A minibinder against a PIN domain-containing protein from Leptospiraceae

The binder covers a stretch of a Leptospiraceae PIN domain-containing protein where strands, helices and loops meet. Aliphatic, aromatic and methionine side chains form the middle of this surface, with acidic groups and exposed backbone toward either end. The binder, 63 residues long, lays its first helix across it. All structures and outcomes here are computed, with the effect of each mutation inferred from a predicted model of the complex rather than measured.

The target sequence is: MIYYIETSIILSIILGDHFNDKAVKIWNAPSEKVSSILTLIEATIVLRRFFKNNKKNLPTQWLSKHEKLLKELLSECSLMKIDESIQSIIELKKDIADCRSLDGIHIATAIFLKDVMHSSNFAFHSFDTRVNEVAAKFGLRPNIA

The starting binder sequence is: NEERERRAQERAAEVAAIYLRQIARFGGSLSPEQIAEMYLNMAELYLENGDPEKALESLAQIQ

Modelled complex:
Amino acid sequence: MIYYIETSIILSIILGDHFNDKAVKIWNAPSEKVSSILTLIEATIVLRRFFKNNKKNLPTQWLSKHEKLLKELLSECSLMKIDESIQSIIELKKDIADCRSLDGIHIATAIFLKDVMHSSNFAFHSFDTRVNEVAAKFGLRPNIA
Amino acid sequence: NEERERRAQERAAEVAAIYLRQIARFGGSLSPEQIAEMYLNMAELYLENGDPEKALESLAQIQ
């Protein structure tokens, strides 16, 4: 079973938001986890912005601790580079434009992996409603327990 | 060109690594037929991306 992990899943685990229990269940399910290098980039920026905006209420070591956790989690993932294959998919699949540019990269990466791996057991996990609506047009669905 | 061909080979290697991690982590719970299909898919991937030597290596793993 292959799980494509979109950035919102990682951030829910690390920051402990409303979806945290779901995110932990998704993460702990037996799966080969895949994502994009974009996930590392997005999560790093979000963590640094969160620390900057909440500095008064956070321990001095908060950022280094959370960035270490991010790297530990993503070490369990195969992270795909963004290359010309992603651009080609975006050019062919016009409905990807129904979400934001960064979300489109996640969807295109998942389409690429699903297609080249011929996997019948491929799940796409995100907590973003718009991302999931667009991904569903390409057969990318969560593995709902 | 040679640079585009090299990039295609590198991309194939990125995908093949996913198959290899899957086999290493979950091979004990996969059937021999499922594992063979993964190596066949790797071989097809390498061949389509201009790496026939790696394609043959992938086929050699099938028992």

Every mutation is made in the binder, and each mutant is compared with the parent sequence, meaning the best design up to that point.

The mutation p.Arg21Gln replaces an arginine that forms a salt bridge with target Glu32 and hydrogen bonds to Ser78 and the backbone of Glu76 and Cys77. The mutant seems, by prediction, to bind less strongly than the parent sequence. Its placement on the target is too uncertain to assign contacts. Glutamine is shorter and uncharged, and may be poorly suited to this acidic edge.

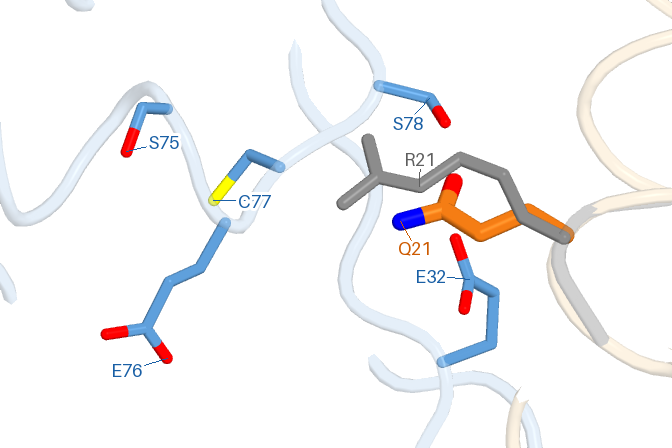
The p.Arg21Gln mutant is laid onto the parent's pose near Glu32 and Ser78, with the old side chain gray, the new one orange and target residues blue. Here and below, any dashes link polar atoms that lie close in one sampled model; the discussion ignores those that don't recur across predictions.

In p.Gln22Leu, the outgoing glutamine rests against target Ile2 and Glu32. The predicted consequence is a gain in binding, and the mutant becomes the parent sequence. Leucine touches the same two residues, while binder Arg21 loses its hydrogen bond to Cys77. A hydrocarbon side chain probably suits Ile2 better than an amide, which must shed water to pack there.

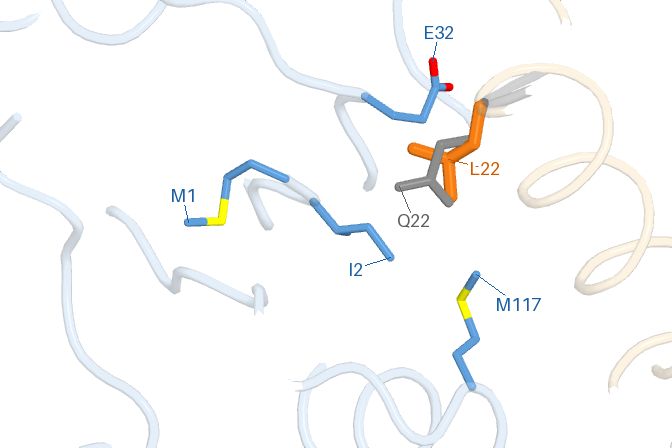
Here p.Gln22Leu is shown with target Met1, Ile2, Glu32 and Met117.

With p.Arg21Lys, the residue replaced lies against target Glu32, pairs with its charge and hydrogen bonds to the Glu76 backbone. This mutant is predicted to be a stronger binder and is carried forward, Leu22 included. Lysine stays against Glu32 and hydrogen bonds to Ser78, although the salt bridge is absent and binder Phe26 no longer touches Glu32. These contacts do not explain the gain. Considered alongside glutamine, lysine suggests that positive charge helps here, perhaps more so on a slimmer side chain.

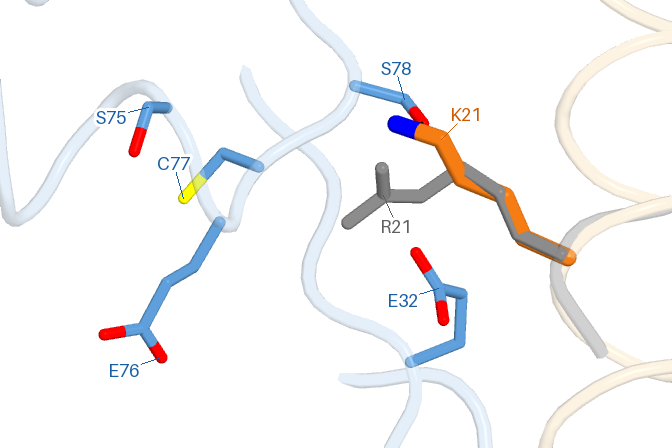
The site of p.Arg21Lys is drawn with target Glu32, Glu76 and Ser78.

The mutation p.Glu14Tyr alters a glutamate lying against target Met80 and Lys81. With tyrosine in place, the binder is expected to bind far worse, and the parent sequence is kept. No reliable arrangement of the complex emerges, so the cause is uncertain. The rigid, hydroxyl-tipped side chain may not be accommodated against the target's strand.

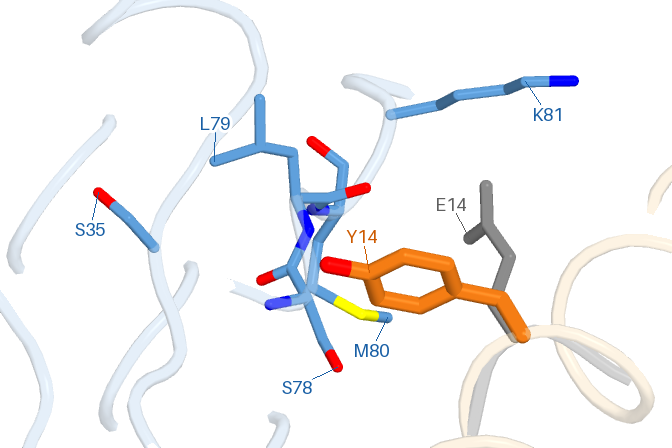
The p.Glu14Tyr mutant is laid onto the parent's pose beside target Ser78 to Lys81.

In p.Arg11Met, the arginine being replaced contacts target Met80, Asp83 and Phe112, forms a salt bridge with Asp83, and hydrogen bonds to Ser85 and the Lys81 backbone. Compared with the parent sequence, the mutant shows a large loss of predicted affinity. The model cannot place it with confidence. Methionine offers a long, flexible chain but no charge or hydrogen bond donors, which suggests that packing alone is insufficient here.

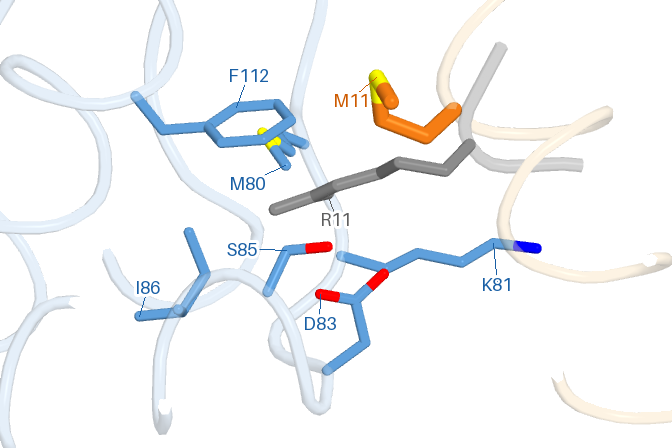
Target Met80, Asp83, Ser85 and Phe112 surround p.Arg11Met.

The mutation p.Leu22Ile exchanges the leucine against target Ile2 and Glu32 for its isomer. It is predicted to be neutral for binding, and leucine stays. Isoleucine keeps both contacts and adds target Met1, while binder Phe26 regains Glu32. The site appears to accept either branching pattern in a nonpolar side chain of this size.

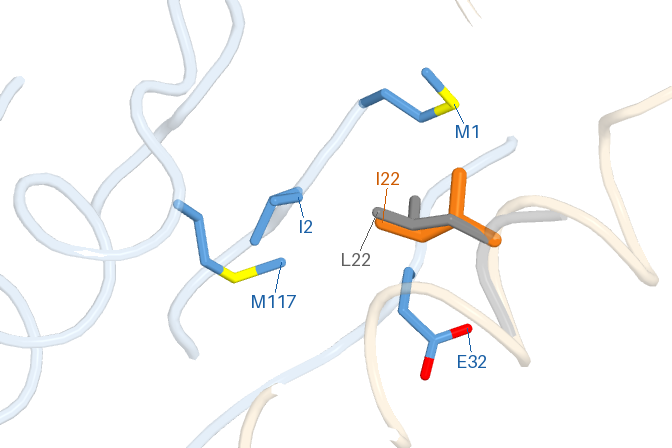
Here p.Leu22Ile appears with target Met1, Ile2 and Glu32.

In p.Phe26His, the original ring sits against target Met1, Pro30 and Ser31. The mutant seems to bind about as strongly as the parent sequence in the model, and is not adopted. Histidine touches only Ser31 and hydrogen bonds to its backbone, while binder Arg25 trades its bond to the Ser31 backbone for one to that of Glu76. The new polar contacts may offset the lost packing.

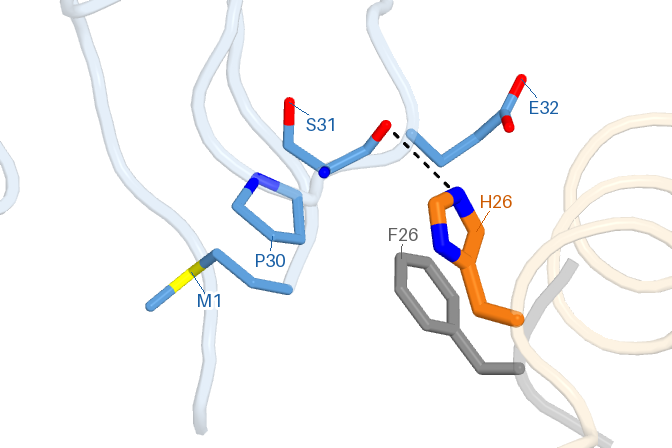
The site of p.Phe26His is shown with target Met1, Pro30 and Ser31.

The mutation p.Leu22Gln restores the starting residue in place of the leucine that touches target Ile2 and Glu32. The computed result is a loss of binding. Glutamine reaches the same two partners, so the difference probably lies in the character of the contact. Leucine and isoleucine both outperform it, supporting a preference for hydrocarbon beside Ile2.

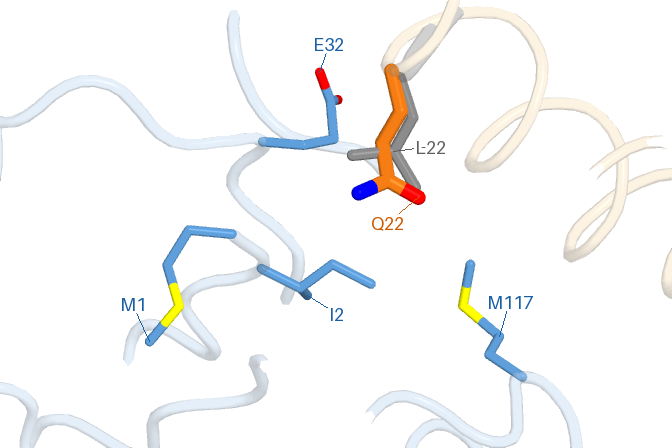
Target Ile2, Glu32 and Met117 are drawn around p.Leu22Gln.

With p.Phe26Tyr, a hydroxyl is added to the ring that meets target Met1, Pro30 and Ser31. This mutant is predicted to be a weaker binder than the parent sequence. Tyrosine retains Pro30 and Ser31 and hydrogen bonds to the Ser31 backbone, but loses Met1, and binder Arg25 gives up its own bond to Ser31. Histidine makes similar exchanges without penalty, so the cause may be tyrosine's greater length or the lack of a replacement bond for Arg25.

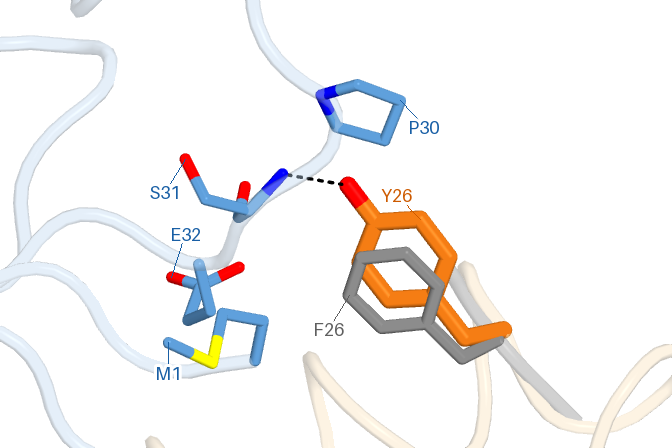
Here p.Phe26Tyr is seen with target Met1, Pro30 and Ser31.

The mutation p.Arg4Glu reverses a charge near the binder's amino terminus, where arginine has no persistent contact with the target. The mutant is expected to bind about the same, and the parent sequence stands. Glutamate makes no lasting contact either, and probably remains too exposed to solvent for its charge to matter.

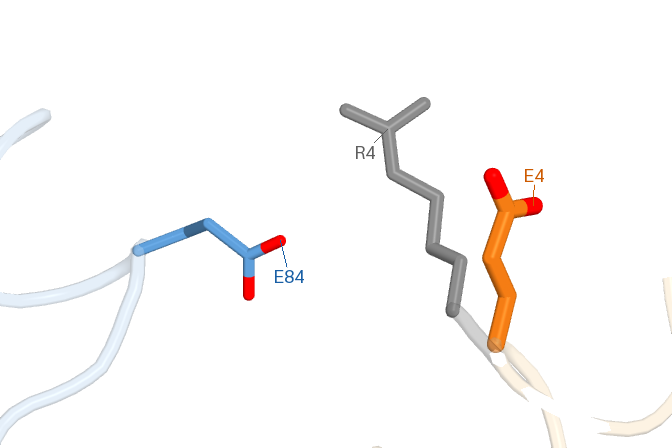
The site of p.Arg4Glu is drawn with target Glu84.

In p.Arg11Thr, threonine replaces the arginine that pairs with target Asp83, bonds to Lys81 and Ser85, and lies against Met80 and Phe112. The mutant shows a large drop in predicted affinity relative to the parent sequence. Its position on the target is unresolved. Short and uncharged, threonine is unlikely to reach these partners, and its branching also suits a helix less well.

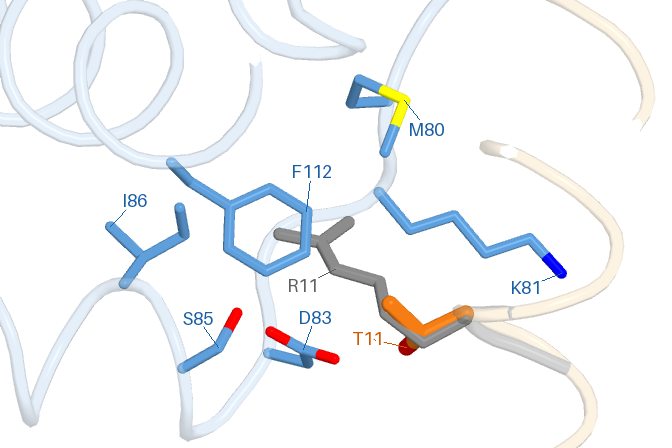
The p.Arg11Thr mutant is laid onto the parent's pose near target Lys81, Asp83 and Ser85.

The mutation p.Arg11Gln puts an amide in place of the same arginine, the partner of target Asp83, Ser85 and Lys81. It is predicted to be strongly unfavorable for binding. Again the model finds no dependable complex. Since a nonpolar, a short polar and a longer polar side chain all fare badly, the likely requirement is arginine's combination of reach and positive charge.

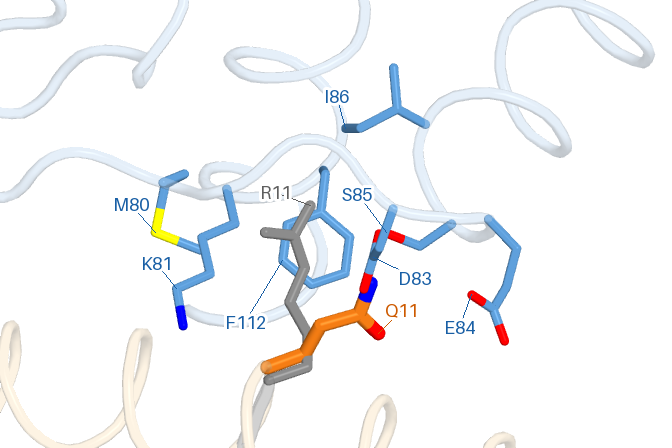
The p.Arg11Gln mutant is overlaid on the parent's pose beside target Asp83, Ser85 and Phe112.

In p.Arg25Pro, the outgoing arginine forms a salt bridge with target Glu32 and a hydrogen bond to the Ser31 backbone. The modelled mutant seems to bind less strongly than the parent sequence. Proline makes no stable contact, and neighboring binder Phe26 loses Met1, Pro30 and Ser31. Lacking a backbone amide hydrogen, proline may distort this end of the helix, so the loss cannot be assigned to the missing arginine alone.

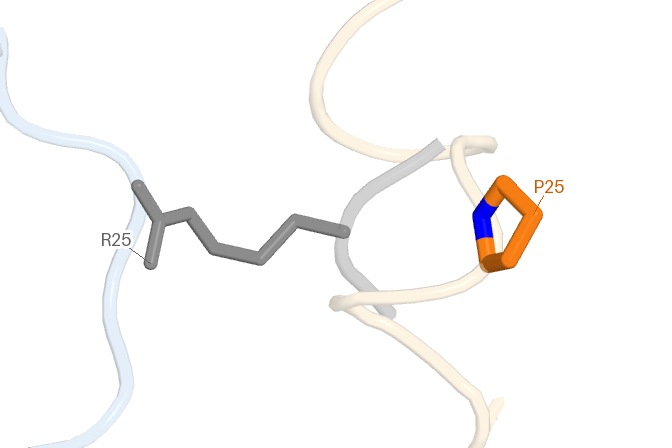
For p.Arg25Pro, the parent binder is laid onto the new pose, with no target residue close enough to be drawn.

The mutation p.Glu44Arg falls in the binder's second helix, where glutamate only grazes target His118. It makes no appreciable difference to predicted binding and is not retained. Arginine finds no consistent partner on the target, as befits a position at the margin of the interface.

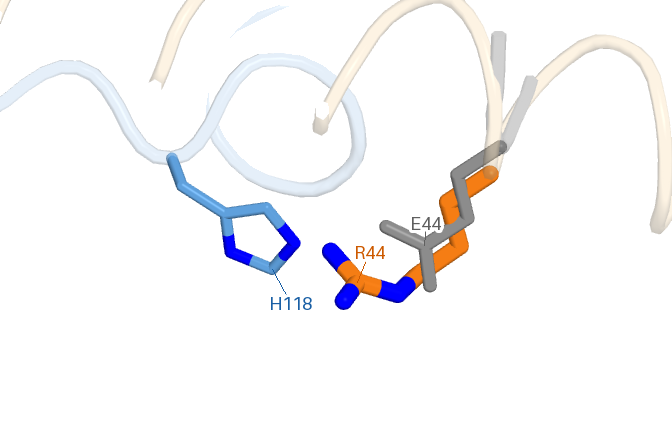
Here p.Glu44Arg is shown with target His118.

With p.Glu14Arg, a positive charge replaces the glutamate against target Met80 and Lys81. The mutant is predicted to be a far weaker binder than the parent sequence. It cannot be positioned reliably. Repulsion from target Lys81 is a plausible cause, as is the cost of holding a charged group against Met80.

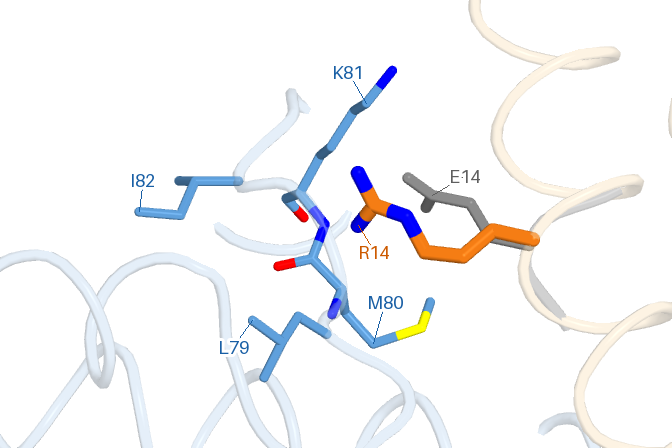
The p.Glu14Arg mutant is laid onto the parent's pose near target Leu79, Met80 and Lys81.

The mutation p.Phe26Ala removes the ring that rests on target Met1, Pro30 and Ser31. With alanine in place, the binder is expected to bind worse. The methyl group keeps no regular contact, and binder Arg25 loses its bond to Ser31. Unlike histidine, alanine apparently offers nothing in return for the lost packing.

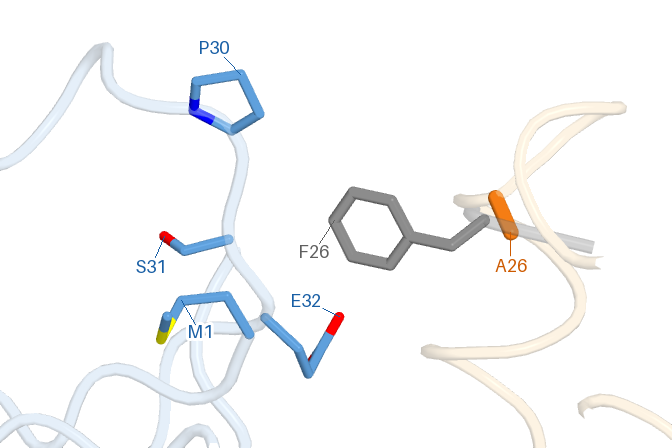
Target Met1, Pro30 and Ser31 are drawn beside p.Phe26Ala.

In p.Glu14Phe, the residue replaced is again the glutamate touching target Met80 and Lys81. The mutant shows a large gain in predicted affinity and becomes the parent sequence. Phenylalanine lies against target Ser78, Leu79, Met80 and Leu113. Binder Arg11 gives up Met80 and its hydrogen bonds to Lys81 and Ser85, but now packs against Ser85 and keeps its salt bridge to Asp83, while binder Arg25 adds packing against Glu32. The ring probably fills a largely nonpolar site that glutamate leaves underused. Tyrosine differs by only a hydroxyl, so its poor showing suggests that the site lacks room or a bonding partner for that group.

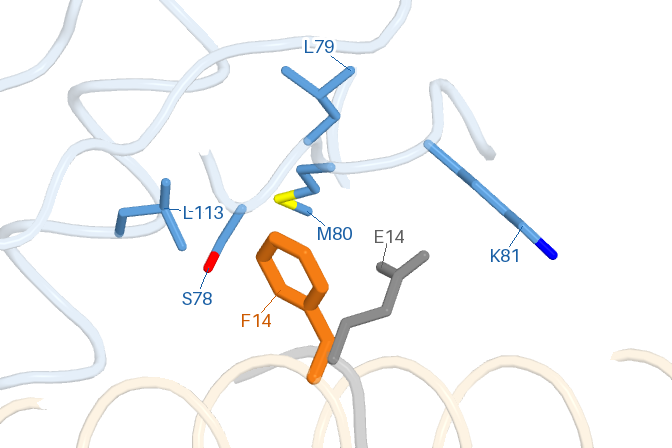
The site of p.Glu14Phe is shown with target Ser78, Leu79, Met80, Lys81 and Leu113.

The best design overall carries p.Glu14Phe, p.Arg21Lys and p.Gln22Leu. It is predicted to bind far better than the starting design, with a confidently modelled interface.

Its sequence is: NEERERRAQERAAFVAAIYLKLIARFGGSLSPEQIAEMYLNMAELYLENGDPEKALESLAQIQ

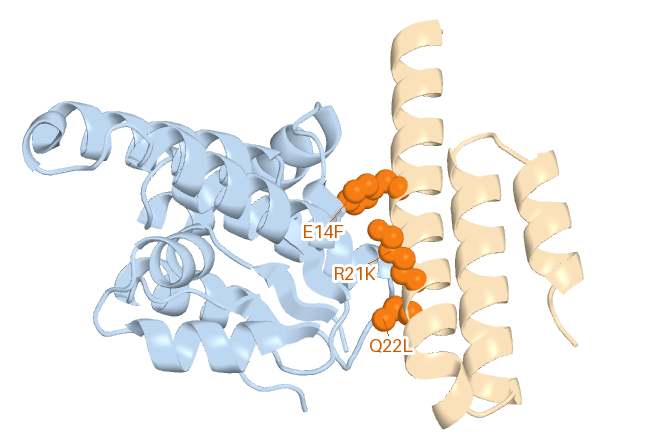
The whole final complex is shown with the target pale blue, the binder pale orange and the side chains that differ from the start as orange spheres.

The predictions favor a helix with a nonpolar center and charged flanks. At the center, binder position 14 does best with phenylalanine against target Met80 and Leu113, and position 22 with leucine or isoleucine against Ile2. Binder Val15, Ile18 and Tyr19 all contact target Met117, although their contributions are untested. On one flank, binder Arg11 pairs with target Asp83 and tolerates none of the replacements tried, and the untested Arg7 and Glu10 form salt bridges with target Glu84 and Lys81. On the other, the predictions favor Lys21 and Arg25 beside target Glu32, and phenylalanine or histidine at position 26 against the loop holding Ser31. Charge reversal at binder positions 4 and 44 matters little. The changes predicted to weaken binding, and so best avoided, are uncharged residues at 11, tyrosine or arginine at 14, glutamine at 21 or 22, proline at 25, and tyrosine or alanine at 26.